The binder, a nanobody, covered a largely hydrophobic surface of Protein S100, formed by several helices and adjoining loops and bordered by charged residues.

Target sequence: MTSPLEKALDAMVSTFHKYSGKEGDKFKLNKSELKELLTRELPSFLGKKTDEAALQKLMSNLDNNKDNEVDFQEYSVFLACIAMMCNDFFEGFPDKQPRKK

Starting nanobody: QVKLQESGGGLVQPGESLTLSCAVSVRIDDFPIMGWYRQAPGKQREMVASIYMDVLVLYLDSVKGRFTVSRDNTKNTVKLQMNSLKPEDTAIYYCNAIELRGYRLTRYWGQGTQVTVSS

Predicted complex (target, then binder):
């Protein structure tokens, strides 16, 4: 029996391969595949106007090995950042003074 | 050292607009997540808006449709356009940025700017 967290991990992995498998290197996302993934899978998070310059800057931020594509490791960091954005709404303001007496 | 400085706060009437700006002392290319929080007297600080690399945005439900977050990498700034302001929007507004370097994430805060909407 698959737990909700296990289902979420499966969805994360299968989503990457759904879009990376369409063209070119079947294990990496090019800019077109990344745009399609964002548009279809994260539509509520997209800003009103996402232009090609903004997408290219996102690609450049994610693309550590400078091959102009996003591998699964880079995609995983991207999702972790999005999860942090979402978590801030659940936990309120993070504590600036973590030490306690 | 990374420093964030907010500006644009002030006293306004209900229904008016304000634009908050946050200047960052370094290039923001390595700051994938930036945003705005607010804290009203006697309340917990809450996230208002967050933006990921000019592509993804999240808003607090009560401000959605009225507030717009944006960033300008050429000016190293993030802005919050606040339209149709209400007395319940009265708070100190804080700029927040998250730097990603390697696999390490580091959160930075501004000092805050007061927004007051008269009741």
């Amino acid at each position: 029996m698959t737990s909700p967290l296990e289902k979420a991990l499966d969805a994360m992995v299968s989503t990457f391969h759904k879009y990376s498998g369409k063209e070119g290197d079947k294990f990496k996302l090019n800019k077109s595949e990344l745009k399609e993934l964002l548009t279809r899978e994260l539509p509520s998070f997209l800003g009103k106007k996402t232009d090609e310059a903004a997408l290219q800057k996102l690609m450049s931020n994610l693309d550590n090995n400078k091959d102009n594509e996003v591998d699964f490791q880079e995609y995983s960091v991207f999702l972790a950042c999005i999860a942090m954005m979402c978590n801030d709404f659940f936990e309120g303001f993070p504590d600036k003074q973590p030490r306690k007496k | 050292q990374v420093k964030l400085q907010e500006s644009g706060g002030g006293l306004v009437q209900p229904g008016e607009s304000l634009t908050l700006s946050c200047a960052v002392s370094v290039r923001i290319d390595d700051f994938p997540i930036m945003g705005w929080y607010r804290q009203a007297p006697g309340k917990q600080r809450e996230m208002v808006a967050s933006i990921y690399m000019d592509v993804l945005v999240l808003y607090l439900d009560s401000v959605k449709g009225r507030f717009t977050v944006s960033r300008d990498n050429t000016k190293n700034t993030v802005k919050l356009q606040m339209n149709s302001l209400k007395p319940e929007d009265t708070a100190i507004y804080y700029c927040n940025a998250i730097e990603l370097r390697g696999y390490r994430l580091t959160r930075y805060w501004g000092q805050g700017t007061q927004v007051t909407v008269s009741s």

Residues are numbered sequentially along each chain, without an antibody numbering scheme. Initially, the binder's CDR2 loop laid Tyr52, Leu56 and Leu58 across a target patch including Phe45, Phe78, Ile82 and Met85, while framework and CDR3 residues met target Asp88 and Phe93. All structures and outcomes here are computed predictions, untested by experiment.

## Variant 1: P32F

Per the model, P32F probably impaired recognition of the target. Pro32 in CDR1 had only grazed target Asn61, and the variant could not be placed reliably, leaving the cause unclear. The starting nanobody remained the working design.

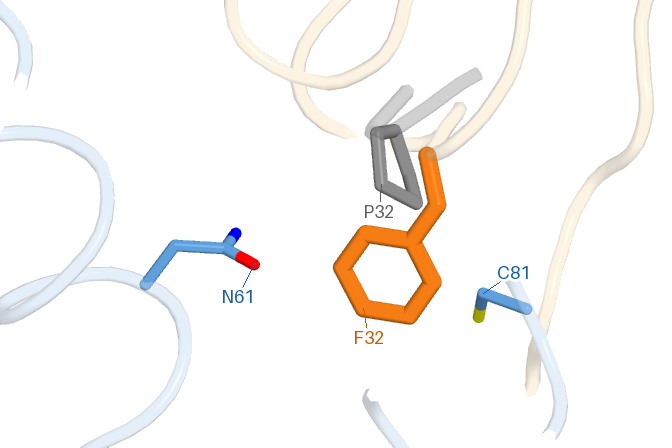
P32F beside target Asn61 and Cys81, with the old side chain gray, the new one orange and target residues blue. The close-ups each come from a single predicted structure, whose polar contacts are dashed; only those that persist from model to model count as bonds in the text.

## Variant 2: L100E

Predicted affinity was essentially unaltered by L100E. Leu100 in CDR3 had rested on target Val77, whereas glutamate only skimmed Val77 and Asn61, and binder Asp29 lost its backbone hydrogen bond to Asn61. These contacts appeared to matter little, and the change was not kept.

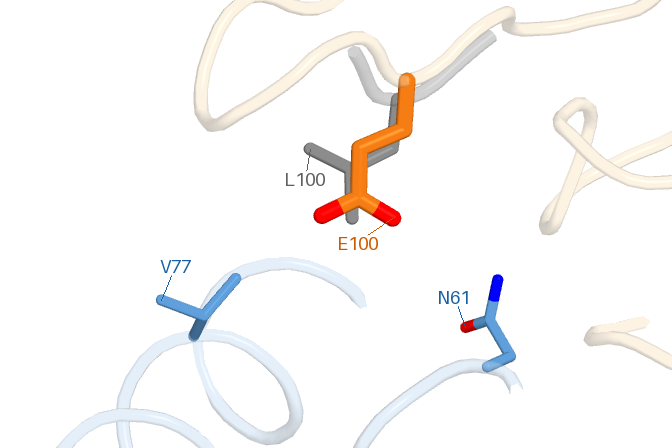
L100E beside target Asn61 and Val77.

## Variant 3: D54E/V57E

D54E/V57E raised the computed affinity and gave a new working design. In CDR2, Asp54 had hardly reached target Ala54, but Glu54 formed a salt bridge with target Lys57. Binder Glu57 kept valine's backbone hydrogen bond to target Phe45 and added packing against Gly47. Either gain may have outweighed the lost contact between binder Tyr52 and target Ile82.

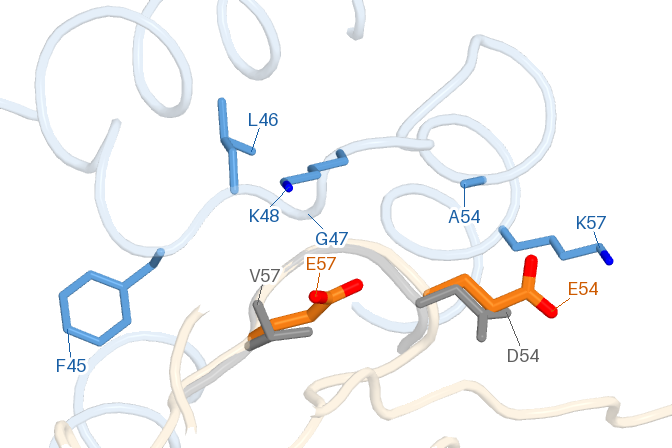
D54E/V57E with target Phe45, Gly47, Ala54 and Lys57.

## Variant 4: Y52V/L58S

Y52V/L58S showed diminished binding in the model and was discarded. Binder Tyr52 had spanned target Leu58, Phe78, Cys81 and Met85, of which valine reached only Met85. Serine at binder position 58 gave up target Phe45 and Cys86, and the pose shifted. Both smaller side chains probably covered the hydrophobic patch less well.

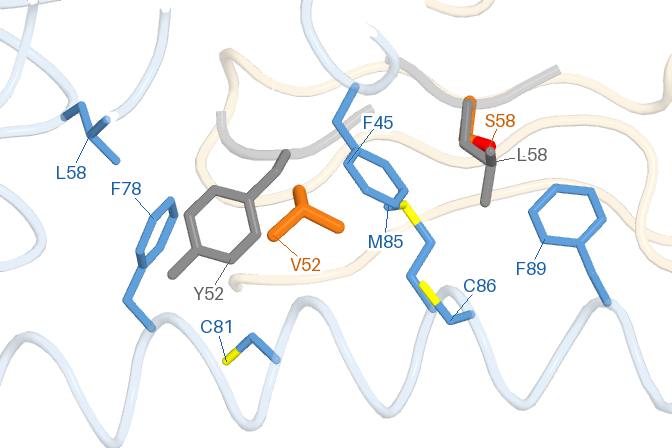
Y52V/L58S with target Phe45, Leu58, Phe78, Met85 and Phe89.

## Variant 5: E57G

In the E57G variant, the modelled interaction was weakened, so Glu57 stayed. Glycine lost the backbone hydrogen bond to target Phe45 and the packing on Gly47, and binder Val55 lost its backbone bond to Gly47. Glycine's flexibility may have loosened this stretch of CDR2.

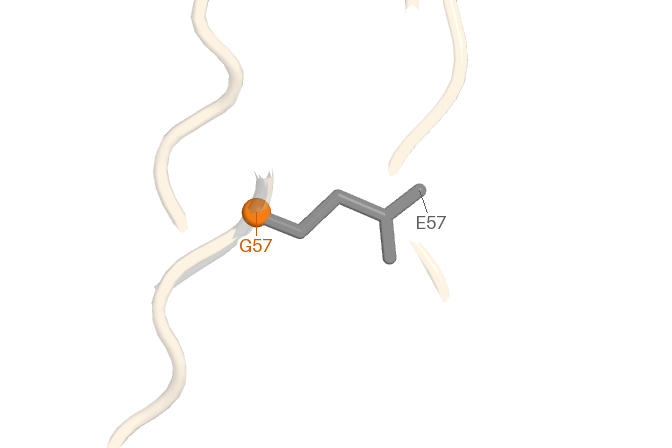
E57G, with the old binder laid onto the new pose and no target residue near enough to draw.

## Variant 6: I33V/M53R/E54D

With I33V/M53R/E54D, the binder was expected to bind less tightly, and the changes were dropped. Binder Val33 retained target Cys81 and Met85, and Asp54 still paired with target Lys57. Binder Met53 had lain against target Lys57, Leu58 and Asn61, but arginine kept only Asn61. A positive charge near Lys57 was a plausible cause, though it was not tested alone.

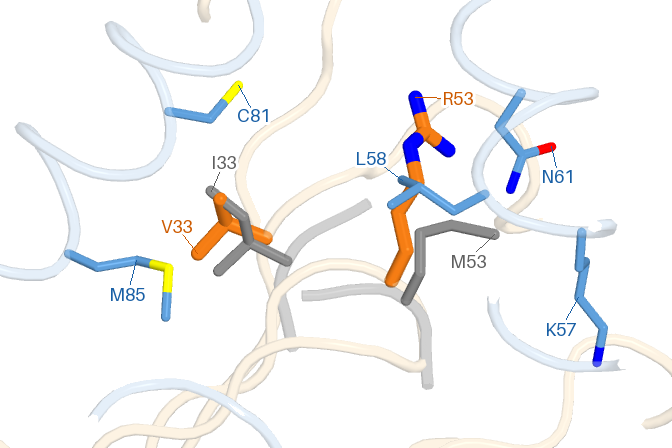
M53R and I33V with target Lys57, Leu58, Asn61, Cys81 and Met85.

## Variant 7: Y52H/E54Q

According to the model, Y52H/E54Q probably impaired recognition severely, and it was not kept. No reliable pose emerged. A smaller, more polar ring at binder position 52 may have suited the hydrophobic patch poorly, and neutral Gln54 could not form a salt bridge with target Lys57.

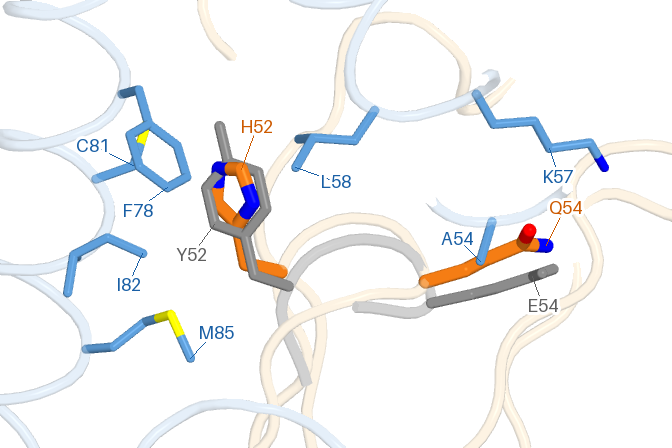
Y52H/E54Q with target Lys57, Leu58, Phe78, Cys81 and Met85.

## Variant 8: L56I

Predicted affinity improved with L56I, which entered the working design. Isoleucine kept leucine's contacts with target Phe45, Phe78 and Ile82 but released Leu46. Binder Tyr52 gained a hydrogen bond to target Asn61 and packing against Leu62. Branching closer to the backbone may have let CDR2 settle more favorably.

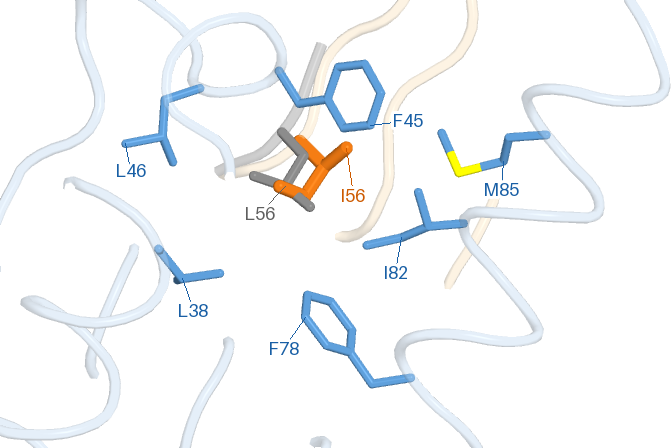
L56I among target Phe45, Leu46, Phe78 and Ile82.

## Variant 9: I33V/E57T

I33V/E57T sharply lowered the computed affinity and was discarded. Binder Val33 lost target Cys81, while Thr57 lost both the backbone bond to target Phe45 and the packing on Gly47. Binder Tyr52 also let go of target Asn61 and Leu62. Disturbed backbone pairing may have contributed, although the two changes were not separated.

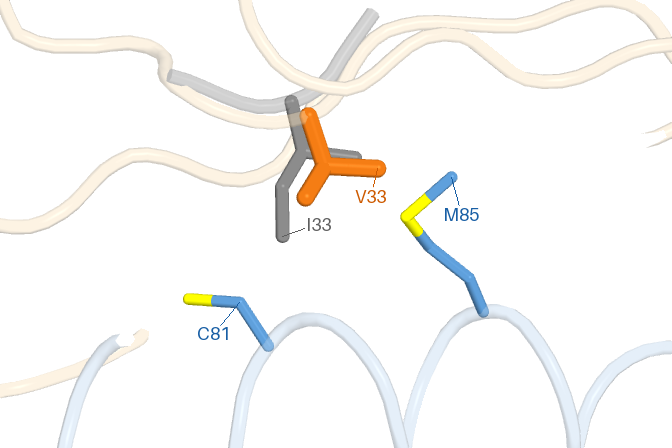
I33V beside target Cys81 and Met85.

## Variant 10: F31I/I51T/M53L

F31I/I51T/M53L showed enhanced binding in the model, and all three changes were carried forward. Before and after, binder position 31 had no stable target contact, position 51 only brushed target Met85, and position 53 lay against target Lys57, Leu58 and Asn61. The benefit may have been indirect: binder Asp29 gained a salt bridge with target Lys57, and Tyr52 added packing against target Asn61. No single change could be credited.

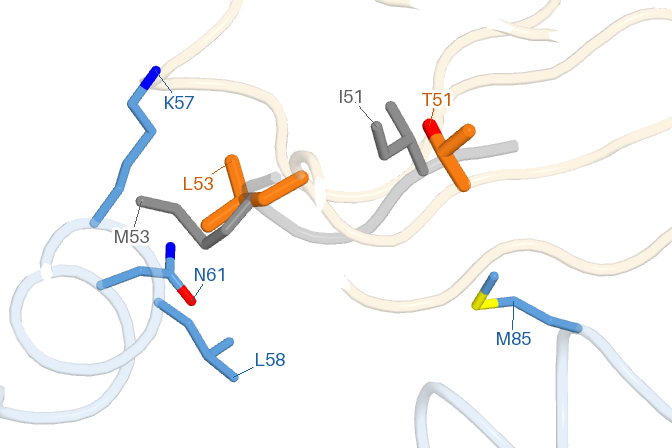
M53L and I51T with target Lys57, Leu58, Asn61 and Met85.

## Variant 11: D29S/L53T/I56T

In the D29S/L53T/I56T variant, the predicted interaction was greatly weakened, and the working design stood. Binder Ser29 lost the salt bridge to target Lys57, and Thr53 and Glu54 no longer packed against that lysine. Binder Thr56 lost target Phe78. These small polar replacements probably sacrificed both charge pairing and hydrophobic burial.

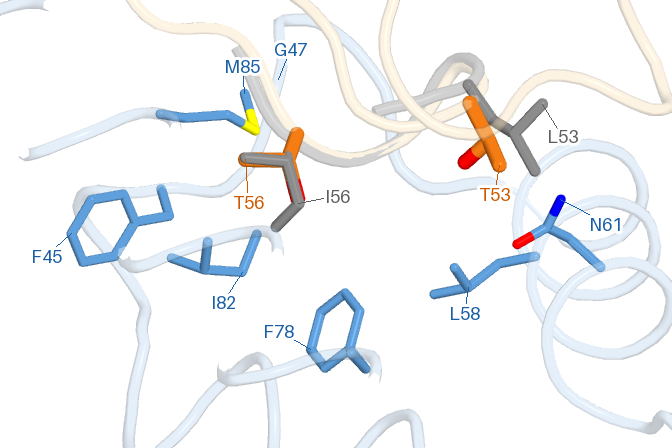
I56T and L53T with target Phe45, Leu58, Asn61, Phe78 and Ile82.

## Variant 12: D29T/S50A/Y52H

With D29T/S50A/Y52H, the binder was expected to bind far less tightly, so none was kept. Binder Thr29 lost the salt bridge to target Lys57, while Ala50, like serine, scarcely met target Met85. Binder His52 retained target Phe78, Cys81 and Met85 but lost Leu58 and Asn61. Together, the losses suggested a weaker hold on the target helix bearing Lys57.

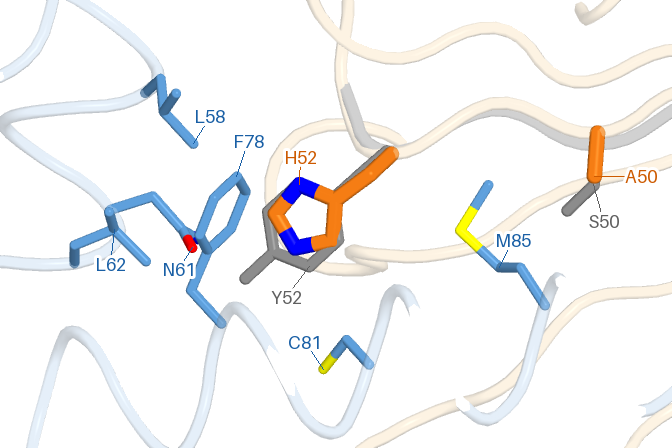
Y52H and S50A with target Leu58, Asn61, Phe78, Cys81 and Met85.

## Variant 13: L105E

Per the model, L105E probably enhanced recognition, and it joined the working design. Leu105 in CDR3 had packed against target Met84, which glutamate only grazed, and binder Ile33 lost target Cys81. The contacts did not explain the improvement.

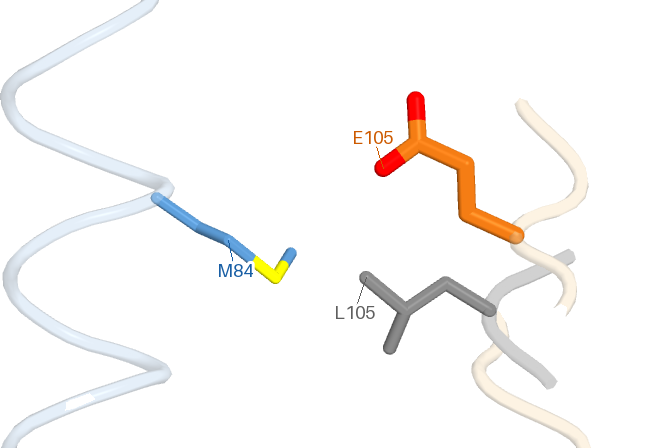
L105E beside target Met84.

## Variant 14: E57M/L58Y

Predicted affinity was severely compromised by E57M/L58Y, which was dropped. Binder Glu57 had paired with the backbone of target Phe45, and binder Leu58 had fitted among target Phe45, Met85, Cys86 and Phe89. Tyrosine may have been too bulky there, but without a dependable pose this remained conjecture.

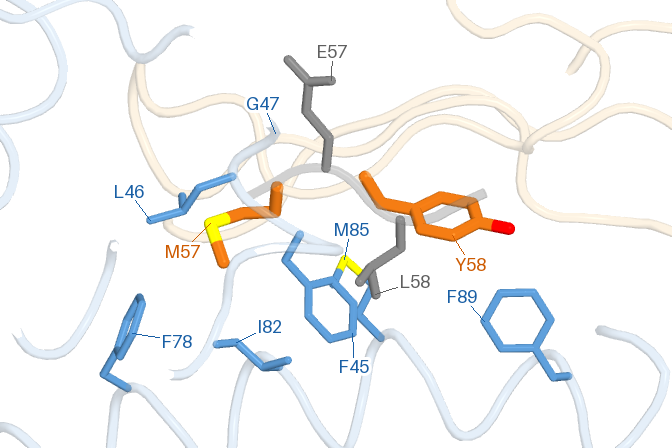
E57M/L58Y with target Phe45, Gly47, Met85 and Phe89.

## Variant 15: Y52T/L58I/Y59F

Y52T/L58I/Y59F greatly lowered the computed affinity and was set aside. Binder Thr52 lost tyrosine's broad packing and its hydrogen bond to target Asn61. Binder Ile58 gave up target Cys86 and Phe89, and Phe59 lost a marginal contact with the latter. The salt bridge from binder Glu54 also disappeared. Poorer coverage of the hydrophobic patch was a likely contributor.

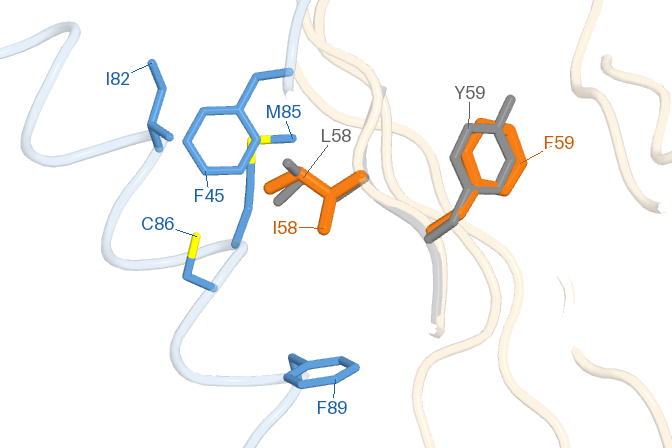
L58I and Y59F with target Phe45, Met85, Cys86 and Phe89.

## Variant 16: I56L/E57V/E105L

I56L/E57V/E105L, which restored three starting residues, showed diminished binding in the model and was not kept. Binder Leu56 regained target Leu46, and Leu105 regained target Met84. Binder Val57 held the backbone bond to target Phe45 but lost the packing on Gly47. Although further contacts returned elsewhere, the outcome agreed with the earlier variants that had replaced these residues: more contacts did not ensure better predicted binding.

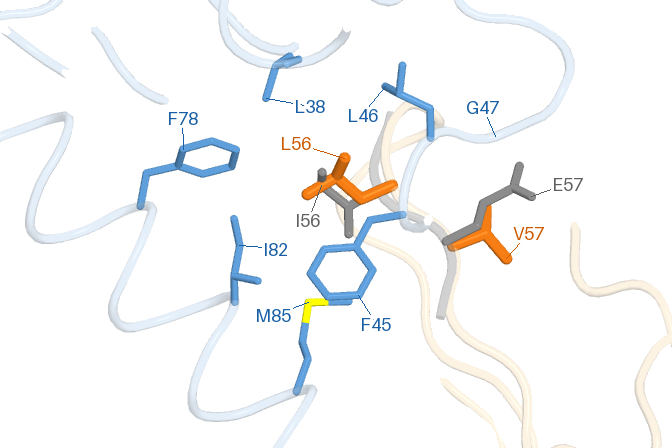
I56L and E57V with target Phe45, Leu46, Gly47, Phe78 and Ile82.

## The final design

The best design was variant 13, carrying F31I/I51T/M53L/D54E/L56I/V57E/L105E. It was predicted to bind far better than the starting nanobody, and its interface was modelled with confidence.

Final sequence: QVKLQESGGGLVQPGESLTLSCAVSVRIDDIPIMGWYRQAPGKQREMVASTYLEVIELYLDSVKGRFTVSRDNTKNTVKLQMNSLKPEDTAIYYCNAIELRGYRETRYWGQGTQVTVSS

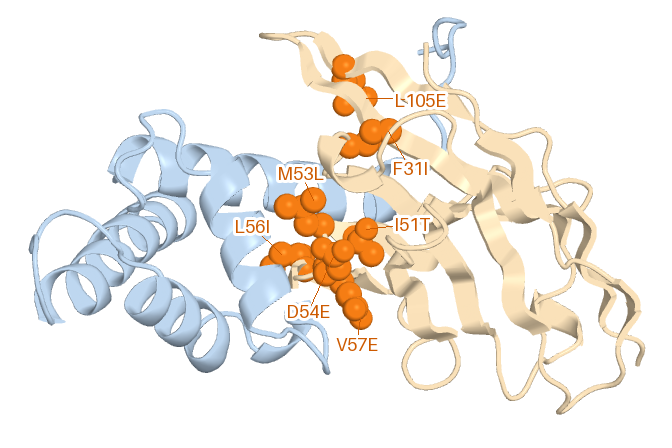
The final complex, with the target pale blue, the binder pale orange and side chains that differ from the start as orange spheres.

## What the predictions favored

The predictions favored an interface carried by CDR2, with tyrosine at binder position 52, isoleucine at 56 and leucine at 58 covering the target's hydrophobic patch. They also favored a nonpolar side chain at binder position 53 and acidic ones at 29 and 54, all gathered around target Lys57. Binder Val55 and Glu57 paired with the target backbone at Gly47 and Phe45. Glutamate was preferred to leucine at binder position 105, for unclear reasons. Binder Tyr37, Arg45, Met47, Arg107 and Trp109 held the target region around Asp88 and Phe93 but were never varied.

The model disfavored phenylalanine at binder position 32 and glycine at 57. On the evidence of combined changes only, it also argued against shrinking Tyr52, replacing binder Leu58, placing arginine at 53 or threonine at 53, 56 or 57, and removing the negative charges beside target Lys57.